# Substitutions in a nanobody designed against a DDE domain-containing protein

The starting design is a 112-residue nanobody that lies across the strands and an adjacent helix of its target, a DDE domain-containing protein from unclassified Candidatus Bathyarchaeota. Nothing here has been measured: all structures and effects on binding are a model's predictions.

Target sequence: MPCSHEAVRLWVKKLGQVTVNVEAKHRRMVAVDETKVKADEWCYVWAAMDVDTREPLAVWVSWQRNILHAEAFLRRVLETCTNKPVILVDEGPWYPEALQALGLGWVHRTFGERNRVERWFRP

Starting design: EVQLVESGGGLVQAGGSLRLSCVASGIDIGGRSMAWYRQPPGNERDWVATIYKDRTYYADSVKGRFTVSRDNAKNTLYLQMNSLEPEDTATYYCWDGYNGIWGQGTLVTVSS

In silico complex, binder last:
Amino acid sequence: MPCSHEAVRLWVKKLGQVTVNVEAKHRRMVAVDETKVKADEWCYVWAAMDVDTREPLAVWVSWQRNILHAEAFLRRVLETCTNKPVILVDEGPWYPEALQALGLGWVHRTFGERNRVERWFRP
Amino acid sequence: EVQLVESGGGLVQAGGSLRLSCVASGIDIGGRSMAWYRQPPGNERDWVATIYKDRTYYADSVKGRFTVSRDNAKNTLYLQMNSLEPEDTATYYCWDGYNGIWGQGTLVTVSS
């Protein structure tokens, strides 16, 4: 379902407001995902969620989907953690090198597994 | 049922070497994301190394000293640990990065 650029801007603003004061705590596993959305131009919205508590942790917007933006986003996620959690990701090629740079291990999303981060991006 | 069984731990002098093994059953480890973690006494589990497809990744603290590899015919993951230091003392765990399954762990003690 396509979204208008105002709808995308509003969703990102709401996610930013929810995540602005997230308390840092010990987190076992954090799901990270990104999706391509259309505003005035195409951009990527990255989001993270604590798998156990289902707490949204962070949102990030970028014009490109690459290792540098993945690393920047993951650093933002780590600000919400007192430890280094296991990161749940899909098979995007930008994740392994960014994760290594931050000293983070990961698990790939198993087929059929659902996580709440993907639902934030559905129109 | 997926099981991961680590072995090869023991007592070793600083500067020594050990090779850890993780025998998998119930899955085929070929082409999967597999990892090693370690838990030092009184501390949390830390990521050590990952093998994913034909690439390997290492924590900075072990880079150049440890090598992760696998033997698909034996369905076994390995961690070769060289130039061991007392800081490497920990219980080492095998991790299935696809199902999120841990092994039971094998203890490595490095004495000075």

Residues are numbered sequentially along each chain, without an antibody numbering scheme.

From the binder's framework, Tyr37 rests on target Val86, Glu44 hydrogen-bonds to target His26, and Trp47 covers target Gln100 and the loop from Gly103 to Gly105. In CDR2, the second complementarity-determining region, Thr50, Tyr52 and Tyr57 meet the target surface around Pro96, Trp106 and His108, while Lys53 forms a salt bridge with target Glu91. In CDR3, Trp95 lies against target Val86 and Val107, Gly97 makes a backbone-to-backbone hydrogen bond with target His108, and Tyr98 touches target Thr110.

Each trial alters the working design, the best one found up to that point.

## Trial 1: Y52K

The Y52K variant's affinity probably sinks far below that of the starting design. Binder Tyr52 hydrogen-bonds to target Glu91 and rests against target His108. Lysine could in principle pair with the glutamate, but it has no ring to lay against the histidine. The variant cannot be placed reliably on the target, so lost packing is only a possible explanation.

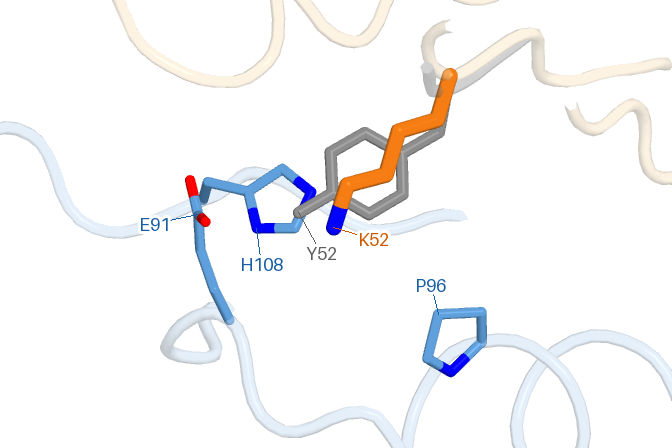
Y52K laid onto the earlier pose, with the old side chain gray, the new one orange, and target Glu91, Pro96 and His108 blue. These views use one predicted model apiece and draw its polar contacts as dashes; the text goes by what most predictions agree on, which may be fewer bonds.

## Trial 2: T50N and Y98K

Swapping in T50N and Y98K is predicted to make a stronger binder. Asn50 keeps threonine's packing against target Trp106 and adds a hydrogen bond to its backbone, a natural partner for an amide. Lys98 only grazes target Thr110, where tyrosine packed, and binder Trp95 gains contact with target Met29. The new hydrogen bond may explain the gain, but neither substitution is tested alone. Both enter the working design.

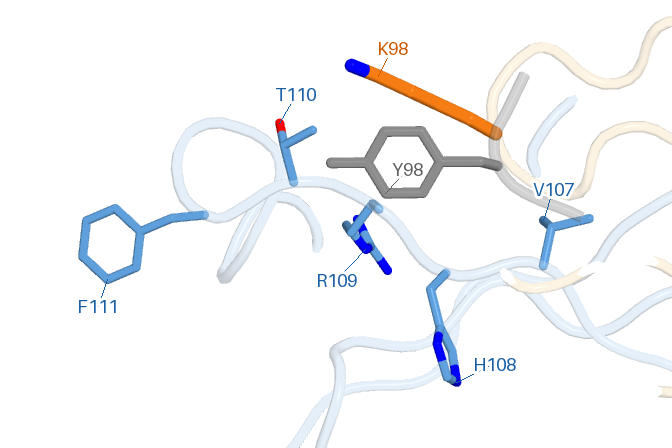
Y98K beside target residues Val107 to Phe111.

## Trial 3: N50S and G97N

By the model's reckoning, the variant with N50S and G97N binds far more weakly than the working design. Before the change, Asn50 bonds to the backbone of target Trp106 and Gly97 just brushes target Val107; afterward, no dependable pose emerges. Serine may be too short to keep the bond, or asparagine may fit poorly in place of glycine. The trial cannot separate these possibilities.

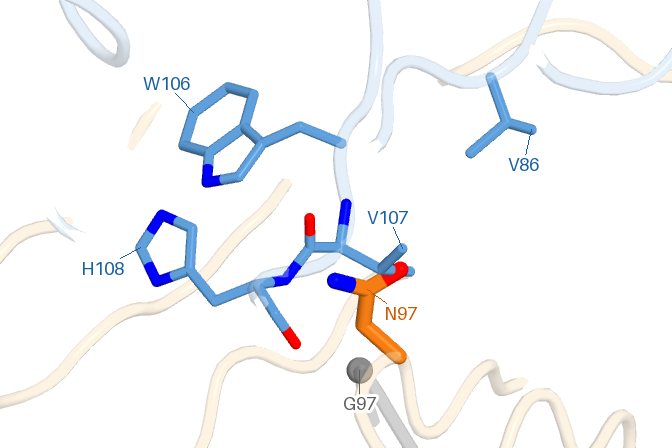
G97N laid onto the earlier pose, near target Val86, Trp106, Val107 and His108.

## Trial 4: Y57Q

The Y57Q substitution sharply decreases the binder's predicted affinity. Tyr57 in CDR2 spans target Pro96 and Gln100 on the helix and Trp106 on a strand. Glutamine is flexible and polar, and plausibly cannot replace the broad face of a ring in this patch. Its own contacts are unknown because the variant's placement is uncertain.

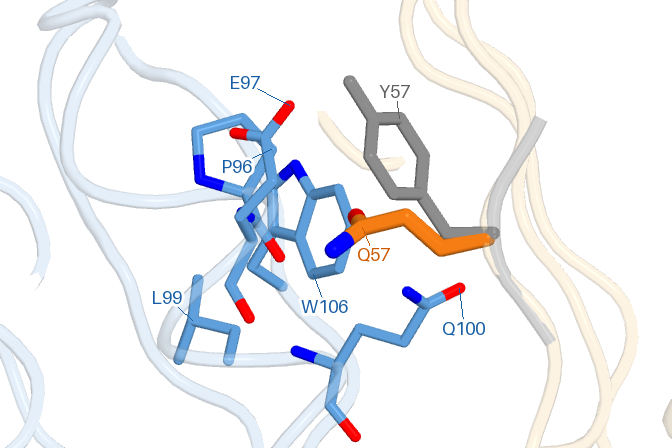
Y57Q superimposed on the earlier pose, among target Pro96, Gln100 and Trp106.

## Trial 5: R55T and Y57F

Here R55T and Y57F are evaluated together, and the result is predicted to bind far more loosely than the working design. Binder Arg55 forms a salt bridge with target Glu97, beside the patch that Tyr57 covers. Threonine removes the charge, while phenylalanine keeps the ring and drops its hydroxyl. With two changes and no trustworthy pose, the loss cannot be assigned to either.

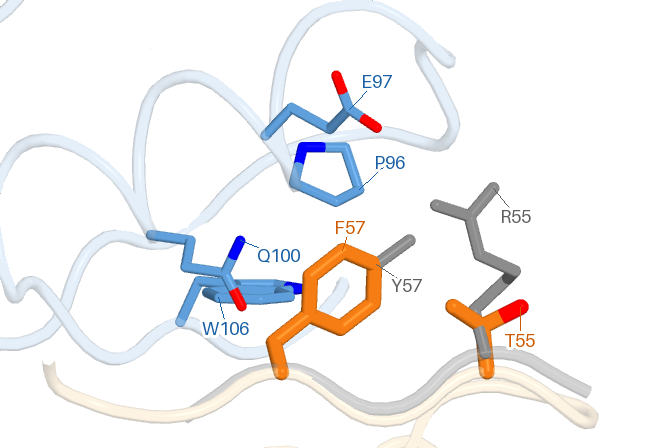
R55T and Y57F with target Pro96, Glu97, Gln100 and Trp106.

## Trial 6: Y58L

The Y58L variant's affinity probably stays about level with that of the working design. Binder residue 58 hydrogen-bonds to target Gln100 through its backbone, and leucine preserves this bond, which likely explains the tolerance. Binder Ser33 gains contacts with target Val107 and the His108 backbone, without evident benefit. The working design keeps Tyr58.

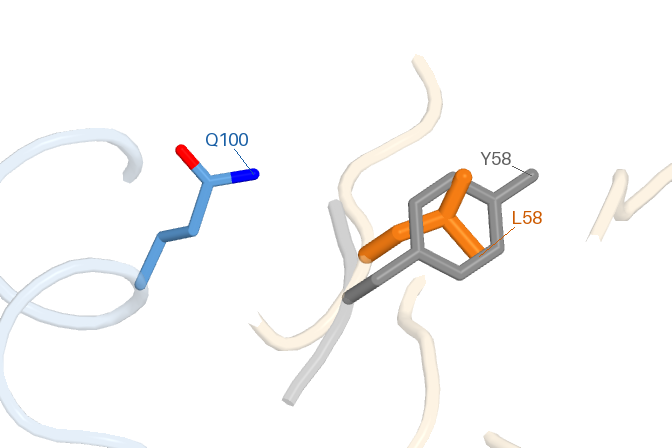
Y58L next to target Gln100.

## Trial 7: Y57M

Swapping in Y57M is expected to leave a much weaker binder. The tyrosine ring that lay against target Pro96, Gln100 and Trp106 gives way to a flexible hydrophobic chain, and the model finds no convincing arrangement for the complex. Since methionine fares poorly as well as glutamine, the patch seems to favor a flat, rigid surface over hydrophobicity alone.

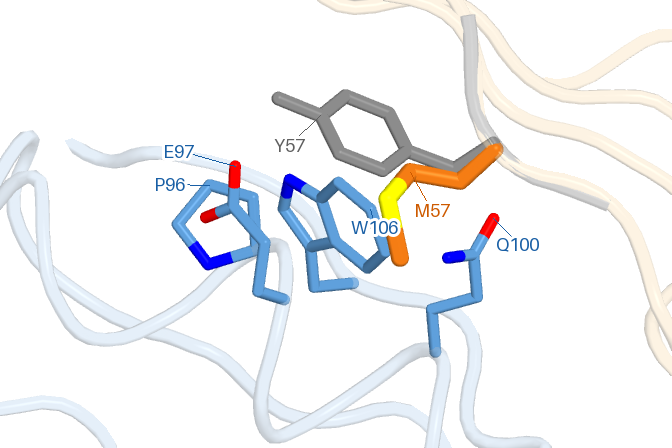
Y57M laid onto the earlier pose, facing target Pro96, Glu97, Gln100 and Trp106.

## Trial 8: Y52R and Y57K

By the model's reckoning, combining Y52R and Y57K gives a far weaker binder than the working design. Long, positively charged chains replace two rings, one on target His108 and the other on target Pro96, Gln100 and Trp106. The nearby target acids Glu91 and Glu97 apparently cannot compensate, although the pose is too uncertain to show what either new residue does.

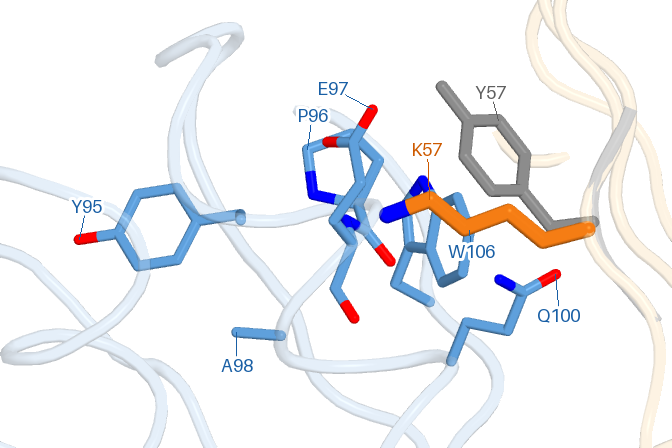
Y57K superimposed on the earlier pose, near target Pro96, Glu97, Gln100 and Trp106.

## Trial 9: G97S

Within CDR3, the G97S substitution decreases predicted affinity. Where glycine only skims target Val107, serine packs against it and hydrogen-bonds to the backbone of target Trp106. Meanwhile, binder Trp95 loses contact with target Val86. Even a small side chain may shift or strain this loop enough to outweigh an added hydrogen bond.

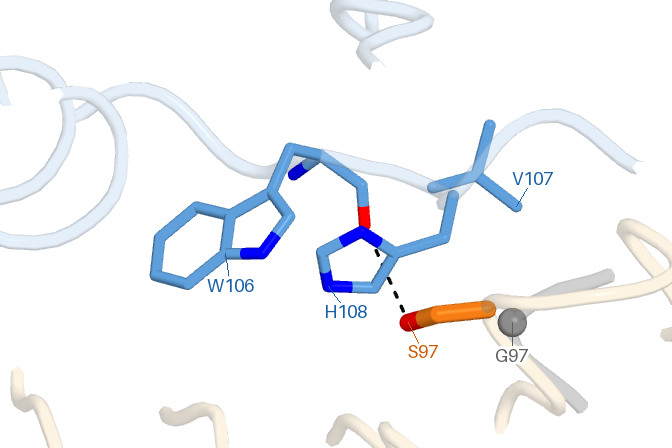
G97S alongside target Trp106, Val107 and His108.

## Trial 10: Y52R

Evaluated on its own, Y52R yields a binder predicted to hold the target more loosely than the working design does. Arg52 packs against target His108, as tyrosine does, and adds a salt bridge with target Glu91, so the contacts do not explain the loss. One possibility is that desolvating and immobilizing a flexible, charged chain costs more than the bridge returns, which would also fit Y52K.

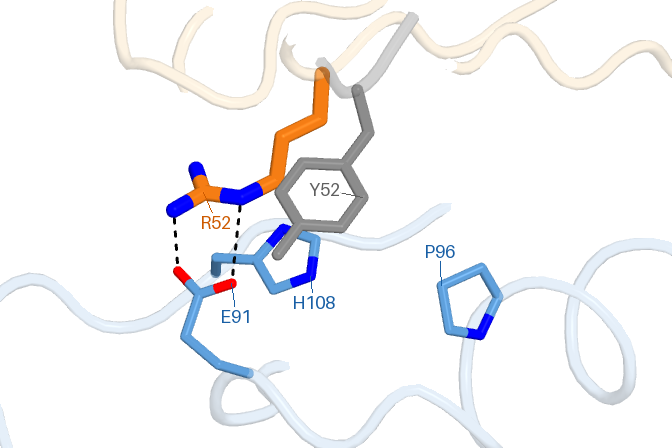
Y52R with target Glu91, Pro96 and His108.

## Trial 11: S33G and Y57F

With S33G and Y57F, affinity probably falls below that of the working design. Ser33 in CDR1 rests against target His108, whereas glycine makes no lasting contact. Phe57 retains tyrosine's packing with target Pro96, Gln100 and Trp106. The contacts point toward position 33 as the source of the loss, but this pair cannot establish that.

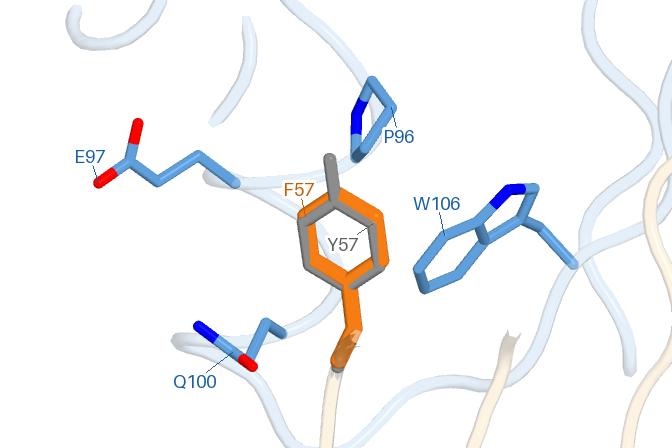
Y57F against target Pro96, Glu97, Gln100 and Trp106.

## Trial 12: R55N

Swapping in R55N is predicted to weaken binding. Arginine's salt bridge with target Glu97 disappears, and the shorter, neutral asparagine finds no steady partner on the target. Binder Trp95 also loses touch with target Met29. A reasonable inference is that this acidic part of the helix favors a positive charge nearby.

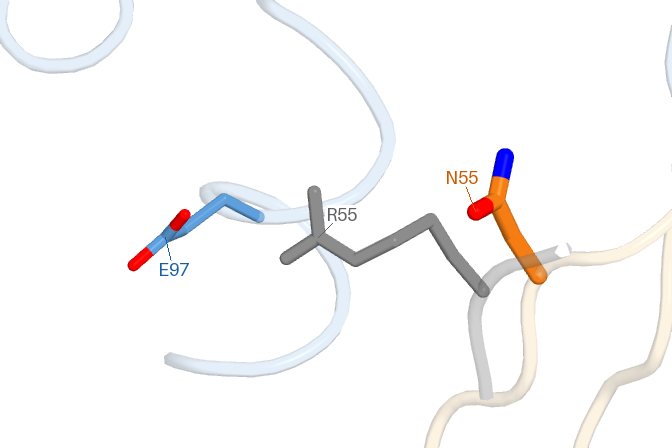
R55N near target Glu97.

## Trial 13: R55K

By the model's reckoning, the R55K variant binds about as well as the working design. Lysine also loses the salt bridge with target Glu97 and makes no persistent contact, but unlike asparagine it keeps the charge. Longer-range attraction may therefore matter more than a fixed ion pair. The working design retains Arg55.

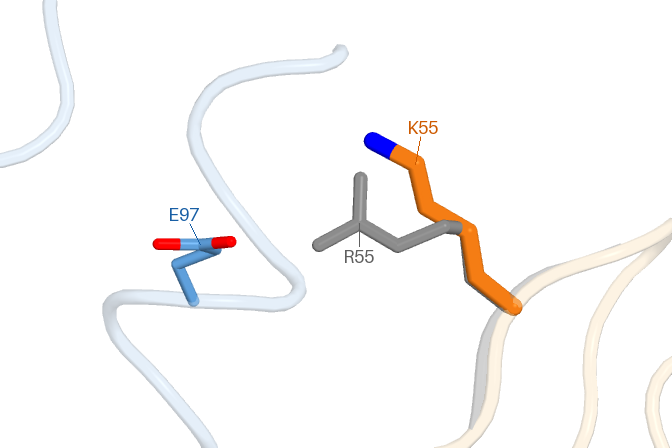
R55K near target Glu97.

## Trial 14: W95I

Within CDR3, the W95I substitution increases predicted affinity. Tryptophan lies against target Met29, Val86 and Val107, while isoleucine only just reaches Val107, so direct contacts do not account for the gain. The compact hydrophobic side chain may let the rest of the interface settle more comfortably. Ile95 joins Asn50 and Lys98 in the working design.

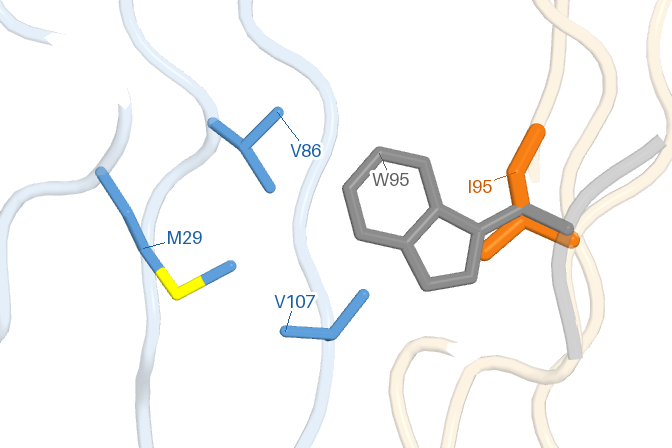
W95I with target Met29, Val86 and Val107.

## Trial 15: Y57F

Now Y57F is evaluated alone, and the variant is predicted to bind about as tightly as the working design. Both rings cover target Pro96, Gln100 and Trp106, so the hydroxyl appears dispensable. This suggests that R55T and S33G drive the losses in trials 5 and 11, although those variants carry Trp95 instead of Ile95. Tyr57 stays.

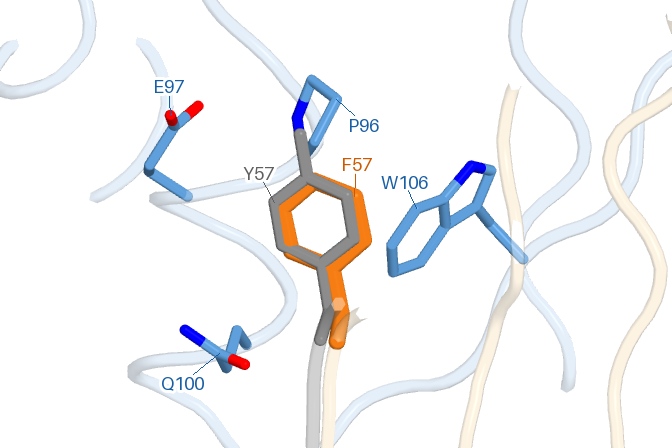
Y57F beside target Pro96, Glu97, Gln100 and Trp106.

## Trial 16: S33N

The S33N variant's affinity probably rises above that of the working design. Asn33 preserves serine's packing against target His108 and adds a hydrogen bond to the backbone of target Trp106. The longer side chain plausibly lets CDR1 grip the same strand that binder Asn50 holds from CDR2. Asn33 is carried forward.

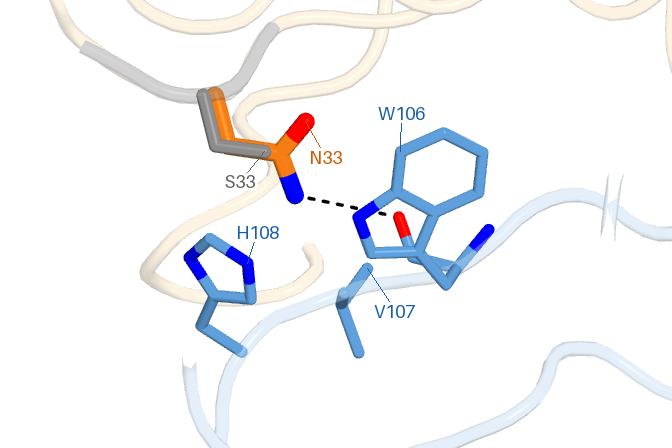
S33N alongside target Trp106, Val107 and His108.

## Trial 17: I95Y

Swapping in I95Y is expected to leave a far weaker binder. Tyrosine packs against target Val86 and Val107, where isoleucine merely brushes the latter, but binder Asn50 loses its hydrogen bond to the target Trp106 backbone. A bulky ring here may disturb the fit elsewhere, consistent with isoleucine also outperforming tryptophan. Tryptophan does allow the Asn50 bond, however, so shape or polarity probably matters too.

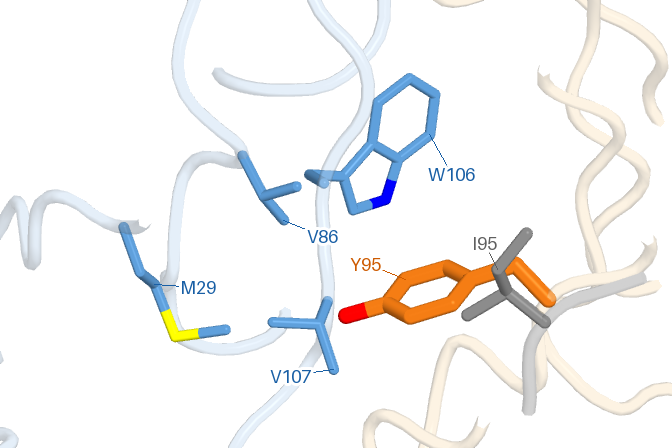
I95Y with target Met29, Val86, Trp106 and Val107.

## The final design

The best design overall comes from trial 16. It carries S33N, T50N, W95I and Y98K, has a confidently modelled interface, and is predicted to bind far better than the starting design.

Final sequence: EVQLVESGGGLVQAGGSLRLSCVASGIDIGGRNMAWYRQPPGNERDWVANIYKDRTYYADSVKGRFTVSRDNAKNTLYLQMNSLEPEDTATYYCIDGKNGIWGQGTLVTVSS

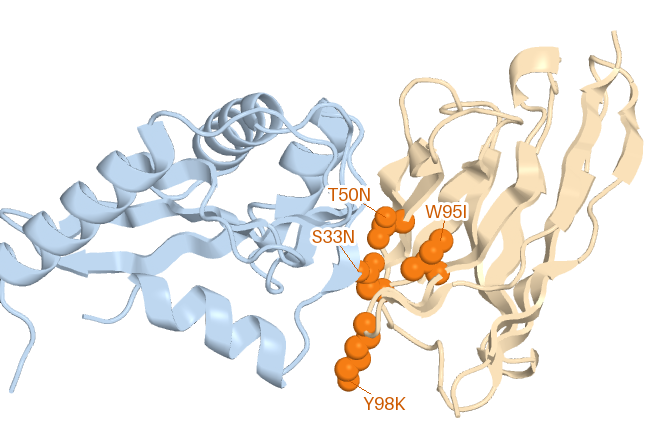
The final complex, with the target pale blue, the binder pale orange, and side chains that differ from the start as orange spheres.

## What this target wants from a binder

The predictions favor hydrogen bonds to the backbone of the target strand from Trp106 to His108. Asparagines at binder positions 33 and 50 supply them through their side chains, and Gly97 through its backbone. Around these, the predictions favor tyrosine at 52 against target Glu91 and His108, tyrosine or phenylalanine at 57 over target Pro96, Gln100 and Trp106, and arginine or lysine at 55 near target Glu97.

Binder position 58 acts through its backbone and tolerates leucine. Framework residues Tyr37, Glu44, Trp47 and Lys63 complete the final interface, but their preferences are untested, as is the separate effect of Lys98.

The binder changes to avoid are positive charges at 52, nonaromatic residues at 57, loss of charge at 55, side chains at 97, and aromatic rings at 95, where isoleucine is preferred. As positions 52, 95 and 97 show, an added contact does not by itself improve predicted binding, and each substitution has to be judged across the whole interface.